Tuning a minibinder against a DNA transformation protein

A phenylalanine on a loop, next to a methionine, is the most distinctive residue of this site on the target, a DNA transformation protein. A second loop offers a proline and another methionine, and a strand adds a lysine. The binder is a helical minibinder of 89 residues. All structures and effects on binding described here are computed, not measured.

Target sequence: MPAIKAFLEHVLEKLTSLGPVTGRSMFGGFGVFHDEEMFGLISNDVLYLKADDSNREDYLSRGSSQYKPMPYFRVPDDVFENSEDLSRWAQKSVAIAHAPPKKKK

Starting binder: MSKEEEAAKKIIEIFYEFYKKGKLDLEKLMKLAEIFLDIEEKEIKKKLEKEAKELKKKKGLSEEEVKEIFESAYYYIKDLVEYKRELMN

Computed backbone of the complex, before any changes:
């Protein structure tokens, strides 16, 4: 029985409020996608979420490790355990994943 | 073969080895990613897809195996290039 897929299914269940969230086999674990944009990854049963300048400090202040050198950071255990908190943090990552390239206007 | 095509081939080979052995040559990957800093995302994807198909033939990979190698390579490079571009501002 593939234990890695069980963790993916657990994560997807926690994130159903975000809409169409799926997993794809990647990196020896899973990429986590919202509507064709990757916003998270799972490695060794650890969930990492995409960050940029707007939310990186949320992770760093908690001592979260980075999935180096990619801009993905480990979700703190207390955040992961609380589905409302996890959804709130993941919504930022989804928005980051869907953001258009920065342009002058 | 252009340098972008050669880099794509080497990247696919790096992710094949990662798939097979679980070790990623990060130092080499970081150098190869620099070749794509001025290349559009769609072109990066096309070049990696082409090289993944070549690898599939050479190694006799299944559709599922080559898909995992390609997607790992593409999404790793895509995010890495985006990050390196931000650091250069």
């Amino acid at each position: 029985m593939p234990a890695i897929k069980a963790f993916l299914e657990h994560v997807l269940e926690k994130l159903t409020s975000l809409g169409p969230v799926t997993g794809r086999s990647m990196f020896g674990g899973f990429g986590v996608f919202h509507d064709e944009e990757m916003f998270g990854l799972i490695s060794n049963d650890v969930l990492y979420l995409k960050a940029d300048d707007s939310n990186r400090e949320d992770y760093l202040s908690r001592g979260s490790s980075q999935y180096k050198p990619m801009p993905y950071f480990r979700v703190p255990d207390d955040v992961f355990e609380n589905s409302e908190d996890l959804s709130r943090w993941a919504q930022k990552s989804v928005a980051i994943a869907h953001a258009p390239p920065k342009k002058k206007k | 073969m252009s340098k972008e095509e050669e880099a794509a081939k080497k990247i696919i080979e790096i992710f094949y080895e990662f798939y097979k052995k679980g070790k990623l040559d990060l130092e080499k990957l970081m150098k190869l990613a620099e070749i794509f800093l001025d290349i559009e995302e769609k072109e990066i994807k096309k070049k990696l897809e082409k090289e993944a198909k070549e690898l599939k033939k050479k190694k006799g990979l299944s559709e599922e195996e080559v898909k995992e190698i390609f997607e790992s390579a593409y999404y790793y490079i895509k995010d890495l290039v985006e990050y390196k571009r931000e650091l250069m501002n």

Most starting contacts come from the binder's fourth helix. Its Ser72, Tyr75 and Tyr76 cover the area around target Met26 and Phe27, while its Asp79 and Glu82 pair with target Lys50. Each design is built on the running best, initially this sequence.

The first design has isoleucine in place of Met30 and aspartate in place of Tyr76, and it ranks far worse. Binder Met30, in the second helix, originally touches target Pro69, while Tyr76 lies against target Phe27, Pro69 and Met70. The variant cannot be placed reliably on the target, so its contacts are unknown. A charge in that greasy patch is probably costly, though the two mutations are not separated.

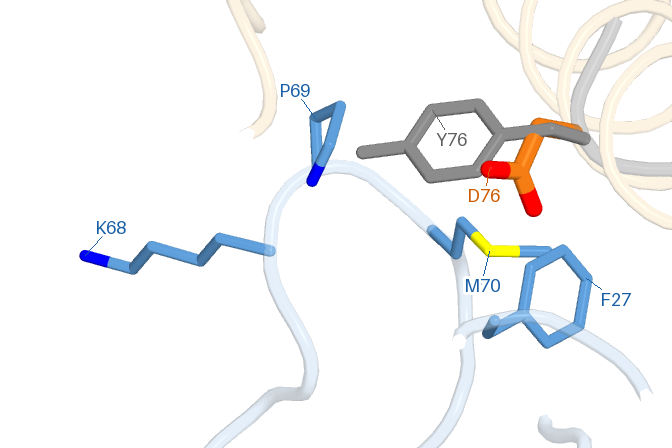
Aspartate in place of Tyr76, overlaid on the earlier pose near target Phe27, Pro69 and Met70, with the old side chain gray, the new one orange and target residues blue. In every panel, a dashed line is a polar contact in that particular model; only those that persist from model to model count as bonds in the text.

Leucine in place of Asp79, together with serine in place of Leu80, is predicted to diminish binding. Leucine at 79 reaches target Met38, Met70 and Tyr72, but it cannot reproduce the aspartate's salt bridge to target Lys50 or hydrogen bond to Tyr72. The small serine only grazes target Pro69, where Leu80 had rested. Either loss could contribute.

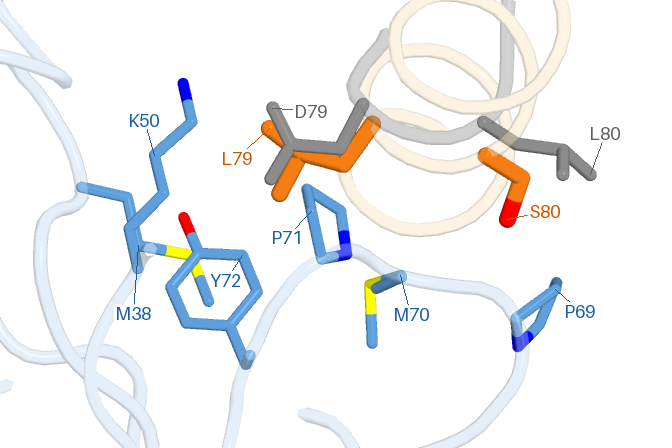
Leucine in place of Asp79 and serine in place of Leu80, with target Met38, Lys50, Pro69, Met70 and Tyr72.

With leucine in place of Tyr76 and phenylalanine in place of Asp79, the modelled interface deteriorates sharply. No dependable bound arrangement emerges. The pair removes both the ring beside target Phe27 and the charge facing target Lys50, which may be more than the fourth helix can spare. The starting sequence remains the running best.

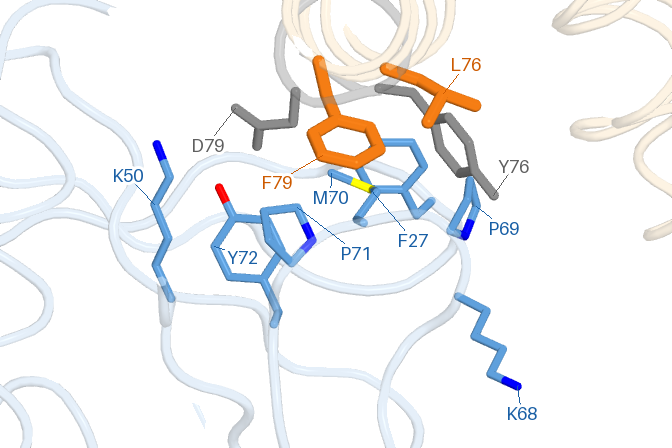
Leucine in place of Tyr76 and phenylalanine in place of Asp79, with target Phe27, Lys50, Met70 and Tyr72.

Arginine in place of Glu41 comes out ahead in the prediction. The glutamate, in the binder's third helix, has no consistent partner, whereas the longer arginine reaches target Pro101. A positive side chain probably also suits nearby target Glu37 better than a negative one does. This design becomes the running best.

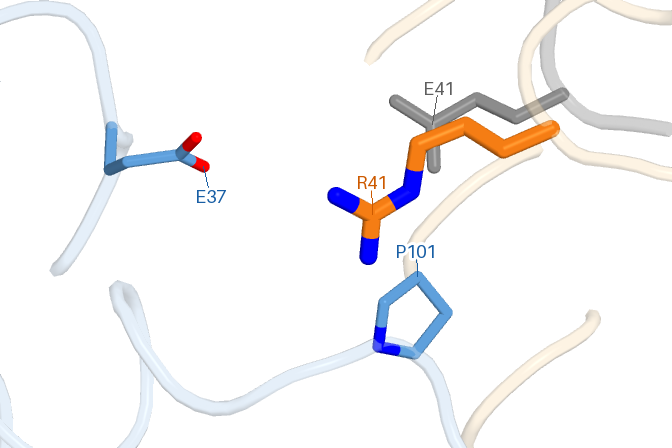
Arginine in place of Glu41, with target Glu37 and Pro101.

Tryptophan in place of Ser72 and valine in place of Tyr76 give a poorer predicted binder. The serine hydrogen-bonds to the backbone of target Phe27; tryptophan instead bonds to the backbone of target Ser25 and leans on Met26. Valine keeps target Phe27 and Met70 but misses Pro69. Contacts appear farther along the helix while binder Glu68 leaves target Ser25, suggesting a shifted fit. Neither mutation is kept.

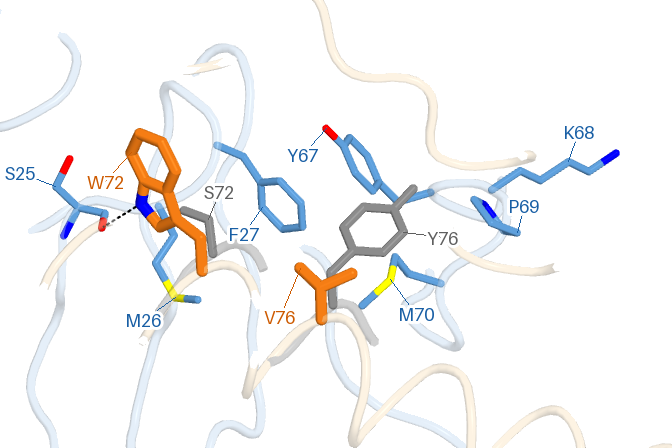
Tryptophan in place of Ser72 and valine in place of Tyr76, with target Ser25, Met26, Phe27, Pro69 and Met70.

Glutamine in place of Asp38 leaves the ranking essentially unchanged. This binder loop residue trades a salt bridge with target Lys104 for a light brush against Lys104 and Lys105, and binder Glu82 loses its bridge to target Lys50. These charge pairs seem to add little, and the running best keeps Asp38.

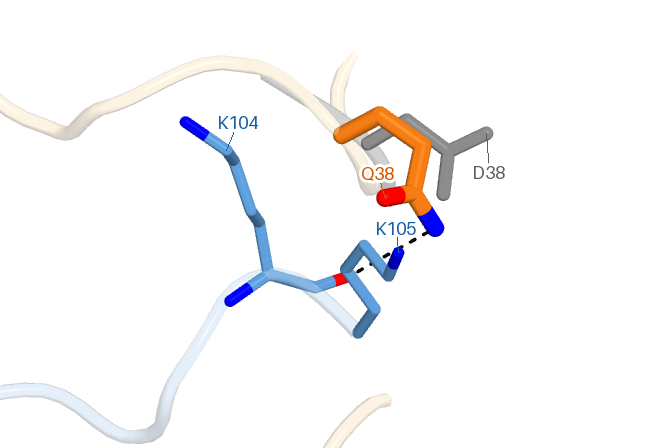
Glutamine in place of Asp38, with target Lys104 and Lys105.

Asparagine in place of Asp79 is predicted to diminish binding greatly. The amide is nearly the same size, still touches target Met70 and Tyr72, and hydrogen-bonds to Lys50 and Tyr72, but it cannot form a salt bridge. Elsewhere, binder Lys78 gains a bridge to target Glu37 and binder Arg41 leaves target Pro101. With shape so well preserved, the missing charge is the likeliest explanation.

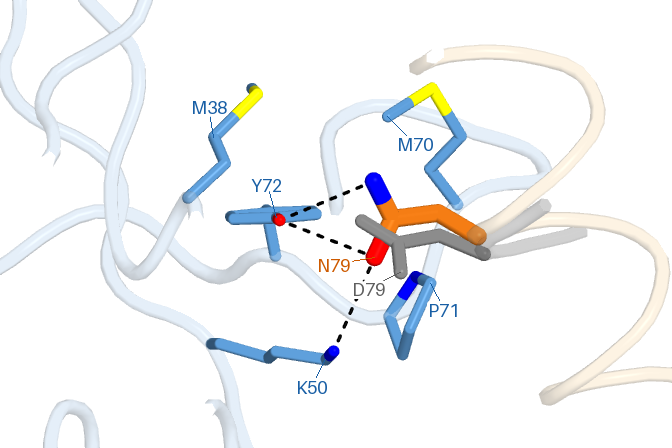
Asparagine in place of Asp79, with target Lys50, Met70 and Tyr72.

The design with valine in place of Asp79 falls far behind in the prediction. Valine touches only target Met70 and offers nothing polar to Lys50 or Tyr72. Binder Tyr75 also loses target Met38, and binder Arg41 loses target Pro101, so the disturbance appears to spread. Asp79 stays.

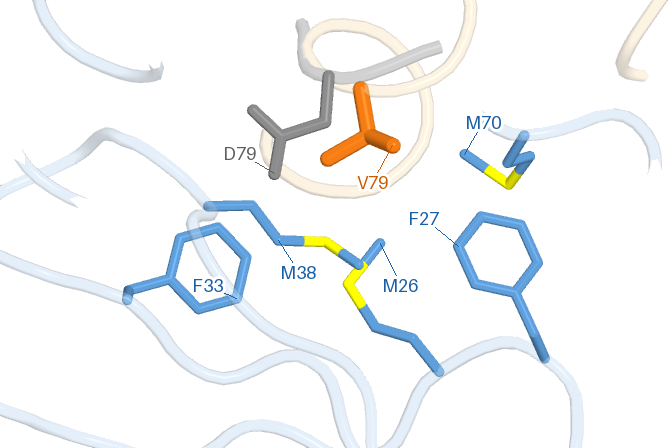
Valine in place of Asp79, with the old binder overlaid on the new pose near target Met26, Phe27, Phe33, Met38 and Met70.

Threonine in place of Leu26, combined with phenylalanine in place of Leu37, is predicted to boost binding. In the second helix, Leu26 only skims target Lys68 and Pro69, while the compact threonine settles against Pro69. In the binder's loop, phenylalanine makes fuller contact with target Lys104 than leucine did. Binder Glu82 loses its bridge to target Lys50. This design alone cannot say which mutation helps, and both enter the running best.

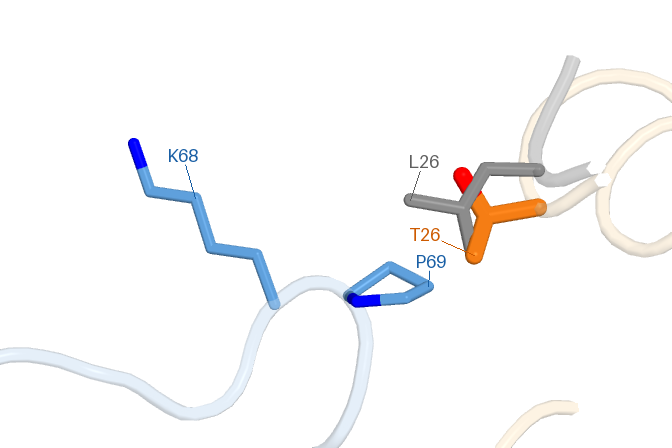
Threonine in place of Leu26, with target Lys68 and Pro69.

Phenylalanine in place of Leu80 and histidine in place of Arg85 rank about level with the running best. The ring meets target Pro69 just as leucine does, and histidine lies against target Lys103 where arginine had hardly reached Lys102. Extra hydrophobic bulk at 80 seems tolerated without being useful, and neither mutation is adopted.

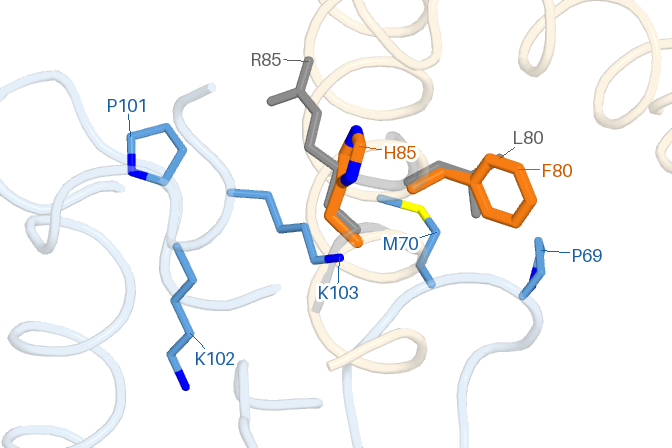
Phenylalanine in place of Leu80 and histidine in place of Arg85, with target Pro69, Lys102 and Lys103.

Tryptophan in place of Tyr75 makes little difference to predicted binding. Both rings sit against target Met26, Phe33 and Met38. Tryptophan adds target Glu37 but gives up the hydrogen bond to the backbone of Glu36, and binder Arg41 loses target Pro101. Gains and losses may cancel, and Tyr75 is retained.

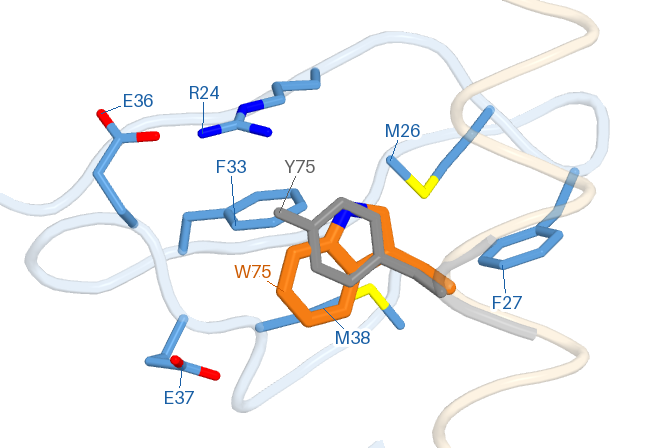
Tryptophan in place of Tyr75, with target Met26, Phe33, Glu36, Glu37 and Met38.

Lysine in place of Thr26 with glycine in place of Asp79 yields a much poorer predicted binder. Lysine exchanges the contact with target Pro69 for a hydrogen bond to the backbone of Lys68. Glycine loses the links to target Lys50 and Tyr72, keeps just a faint touch on Pro71, and generally destabilizes helices. Binder Glu82 picks up target Lys50 without rescuing the design. The earlier single mutations at 79 make glycine the main suspect.

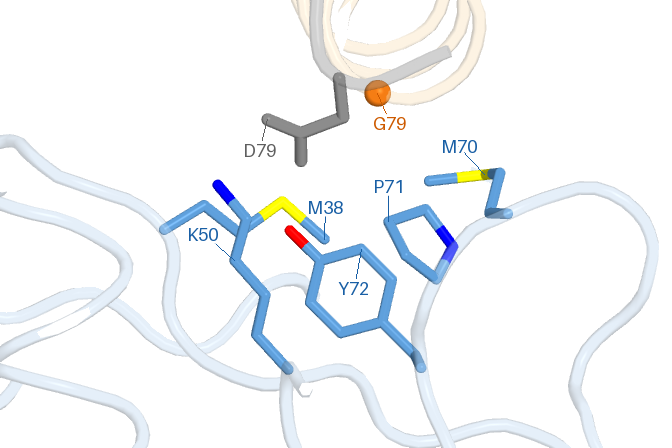
Glycine in place of Asp79, with target Lys50, Met70, Pro71 and Tyr72.

Given tyrosine in place of Thr26 and alanine in place of Arg41, the design ranks far worse. Tyrosine still meets target Pro69. In the running best, Arg41 touches target Pro101 and forms a salt bridge with Glu37, and alanine is too short for either. Binder Glu82 also leaves target Pro101, and new salt bridges from binder Lys78 and Glu82 do not compensate. Losing the arginine is a plausible cause, but tyrosine's bulk may share the blame.

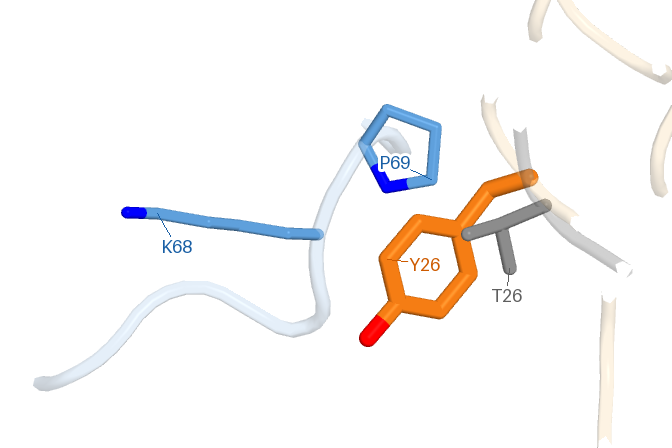
Tyrosine in place of Thr26, with target Lys68 and Pro69.

Methionine in place of Tyr76 comes out behind in the prediction. It keeps target Phe27 and Met70 but not Pro69. As a lone mutation, it suggests that hydrophobicity is not enough here: a broad, rigid ring probably fills the space between the target's loops better than a flexible chain.

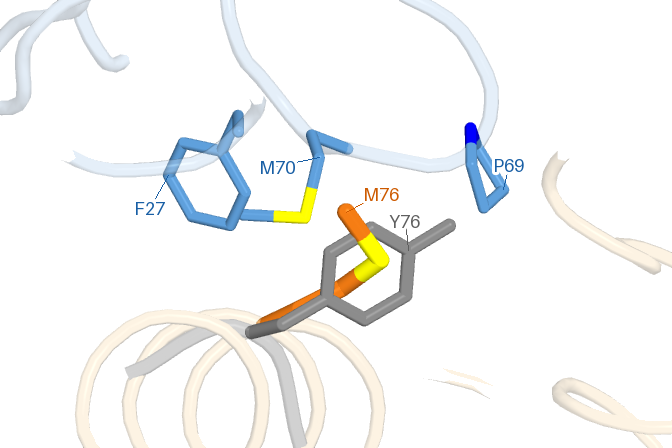
Methionine in place of Tyr76, with target Phe27, Pro69 and Met70.

Leucine in place of Phe37, a return to the starting residue, leaves predicted binding about the same. Its contact with target Lys104 fades, while binder Arg85 moves against that lysine. The running best is unchanged, but the result implies that Thr26 supplied the earlier gain from that pair of mutations.

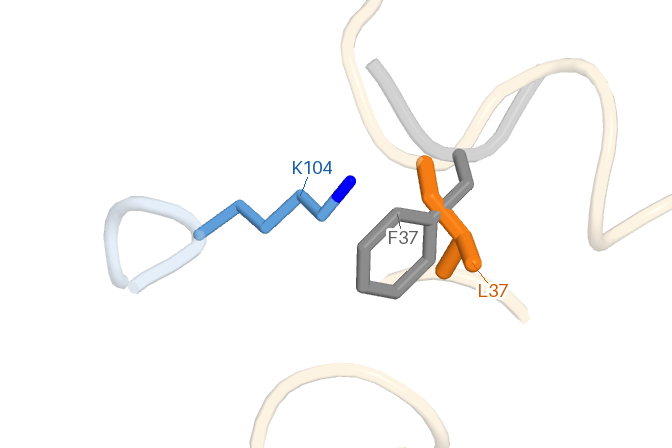
Leucine in place of Phe37, with target Lys104.

With glutamine in place of Phe18 and leucine in place of Phe37, the modelled interface improves. Glutamine, in the first helix, lies against target Phe27 as the phenylalanine did, and Leu37 has no lasting contact. Since Leu37 alone was neutral, Gln18 is the likely source. The contacts do not explain why, as binder Arg41 loses its salt bridge, Asp79 leaves target Met70 and binder Glu82 leaves target Pro101. Both mutations are carried forward.

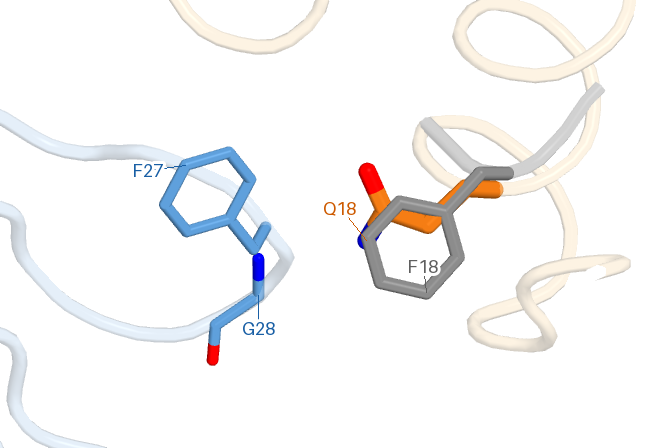
Glutamine in place of Phe18, with target Phe27 and Gly28.

Lysine in place of Leu80 and glutamine in place of Glu86 are predicted to diminish binding by a wide margin. Leu80 had covered target Pro69. Glu86 had formed salt bridges with target Arg56 and Lys102, despite sitting near target Asp52 and Asp53. Neither replacement holds a steady contact, and although binder Arg41 regains target Glu37, that is not enough. The hydrophobic and electrostatic losses cannot be told apart here.

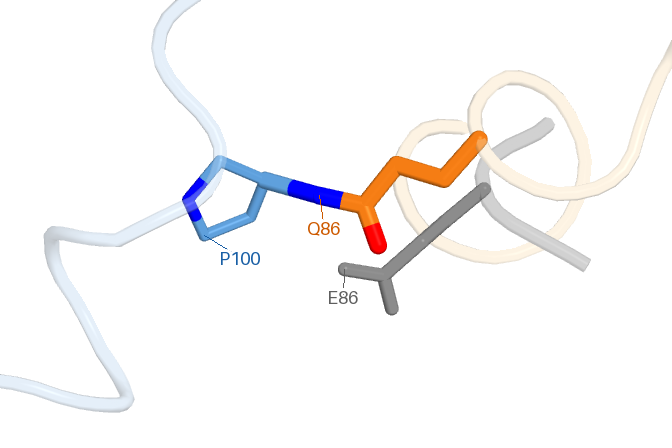
Glutamine in place of Glu86, with the old binder overlaid on the new pose near target Pro100.

The overall best has glutamine in place of Phe18, threonine in place of Leu26 and arginine in place of Glu41, with position 37 back at leucine. It ranks far better than the start, and its interface is predicted with confidence.

Final binder: MSKEEEAAKKIIEIFYEQYKKGKLDTEKLMKLAEIFLDIERKEIKKKLEKEAKELKKKKGLSEEEVKEIFESAYYYIKDLVEYKRELMN

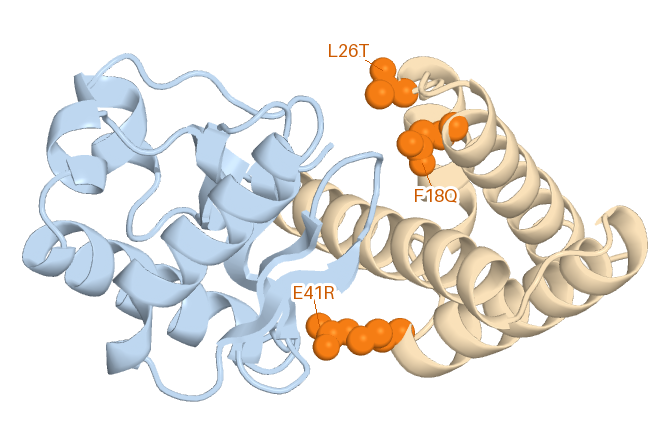
The whole final complex, with the target pale blue, the binder pale orange and the side chains that differ from the start as orange spheres.

The predictions favor a binder whose fourth helix carries the interface. Position 79 should be aspartate, facing target Lys50 and Tyr72, and position 76 tyrosine, against target Phe27 and Met70. Position 75 takes tyrosine or tryptophan over target Met26, Phe33 and Met38. On the weaker evidence of paired mutations, they also favor serine at 72 for the backbone of target Phe27, leucine or phenylalanine at 80 for target Pro69, and glutamate at 86 for target Arg56 and Lys102.

Around that helix, the predicted gains come from glutamine at 18 beside target Phe27, threonine at 26 against target Pro69, and arginine at 41 reaching target Pro101. Binder loop positions 37 and 38 appear to matter little. The changes to avoid are removing the charge at 79, even with asparagine, replacing the ring at 76, and probably shortening Arg41 or putting a polar side chain at 80.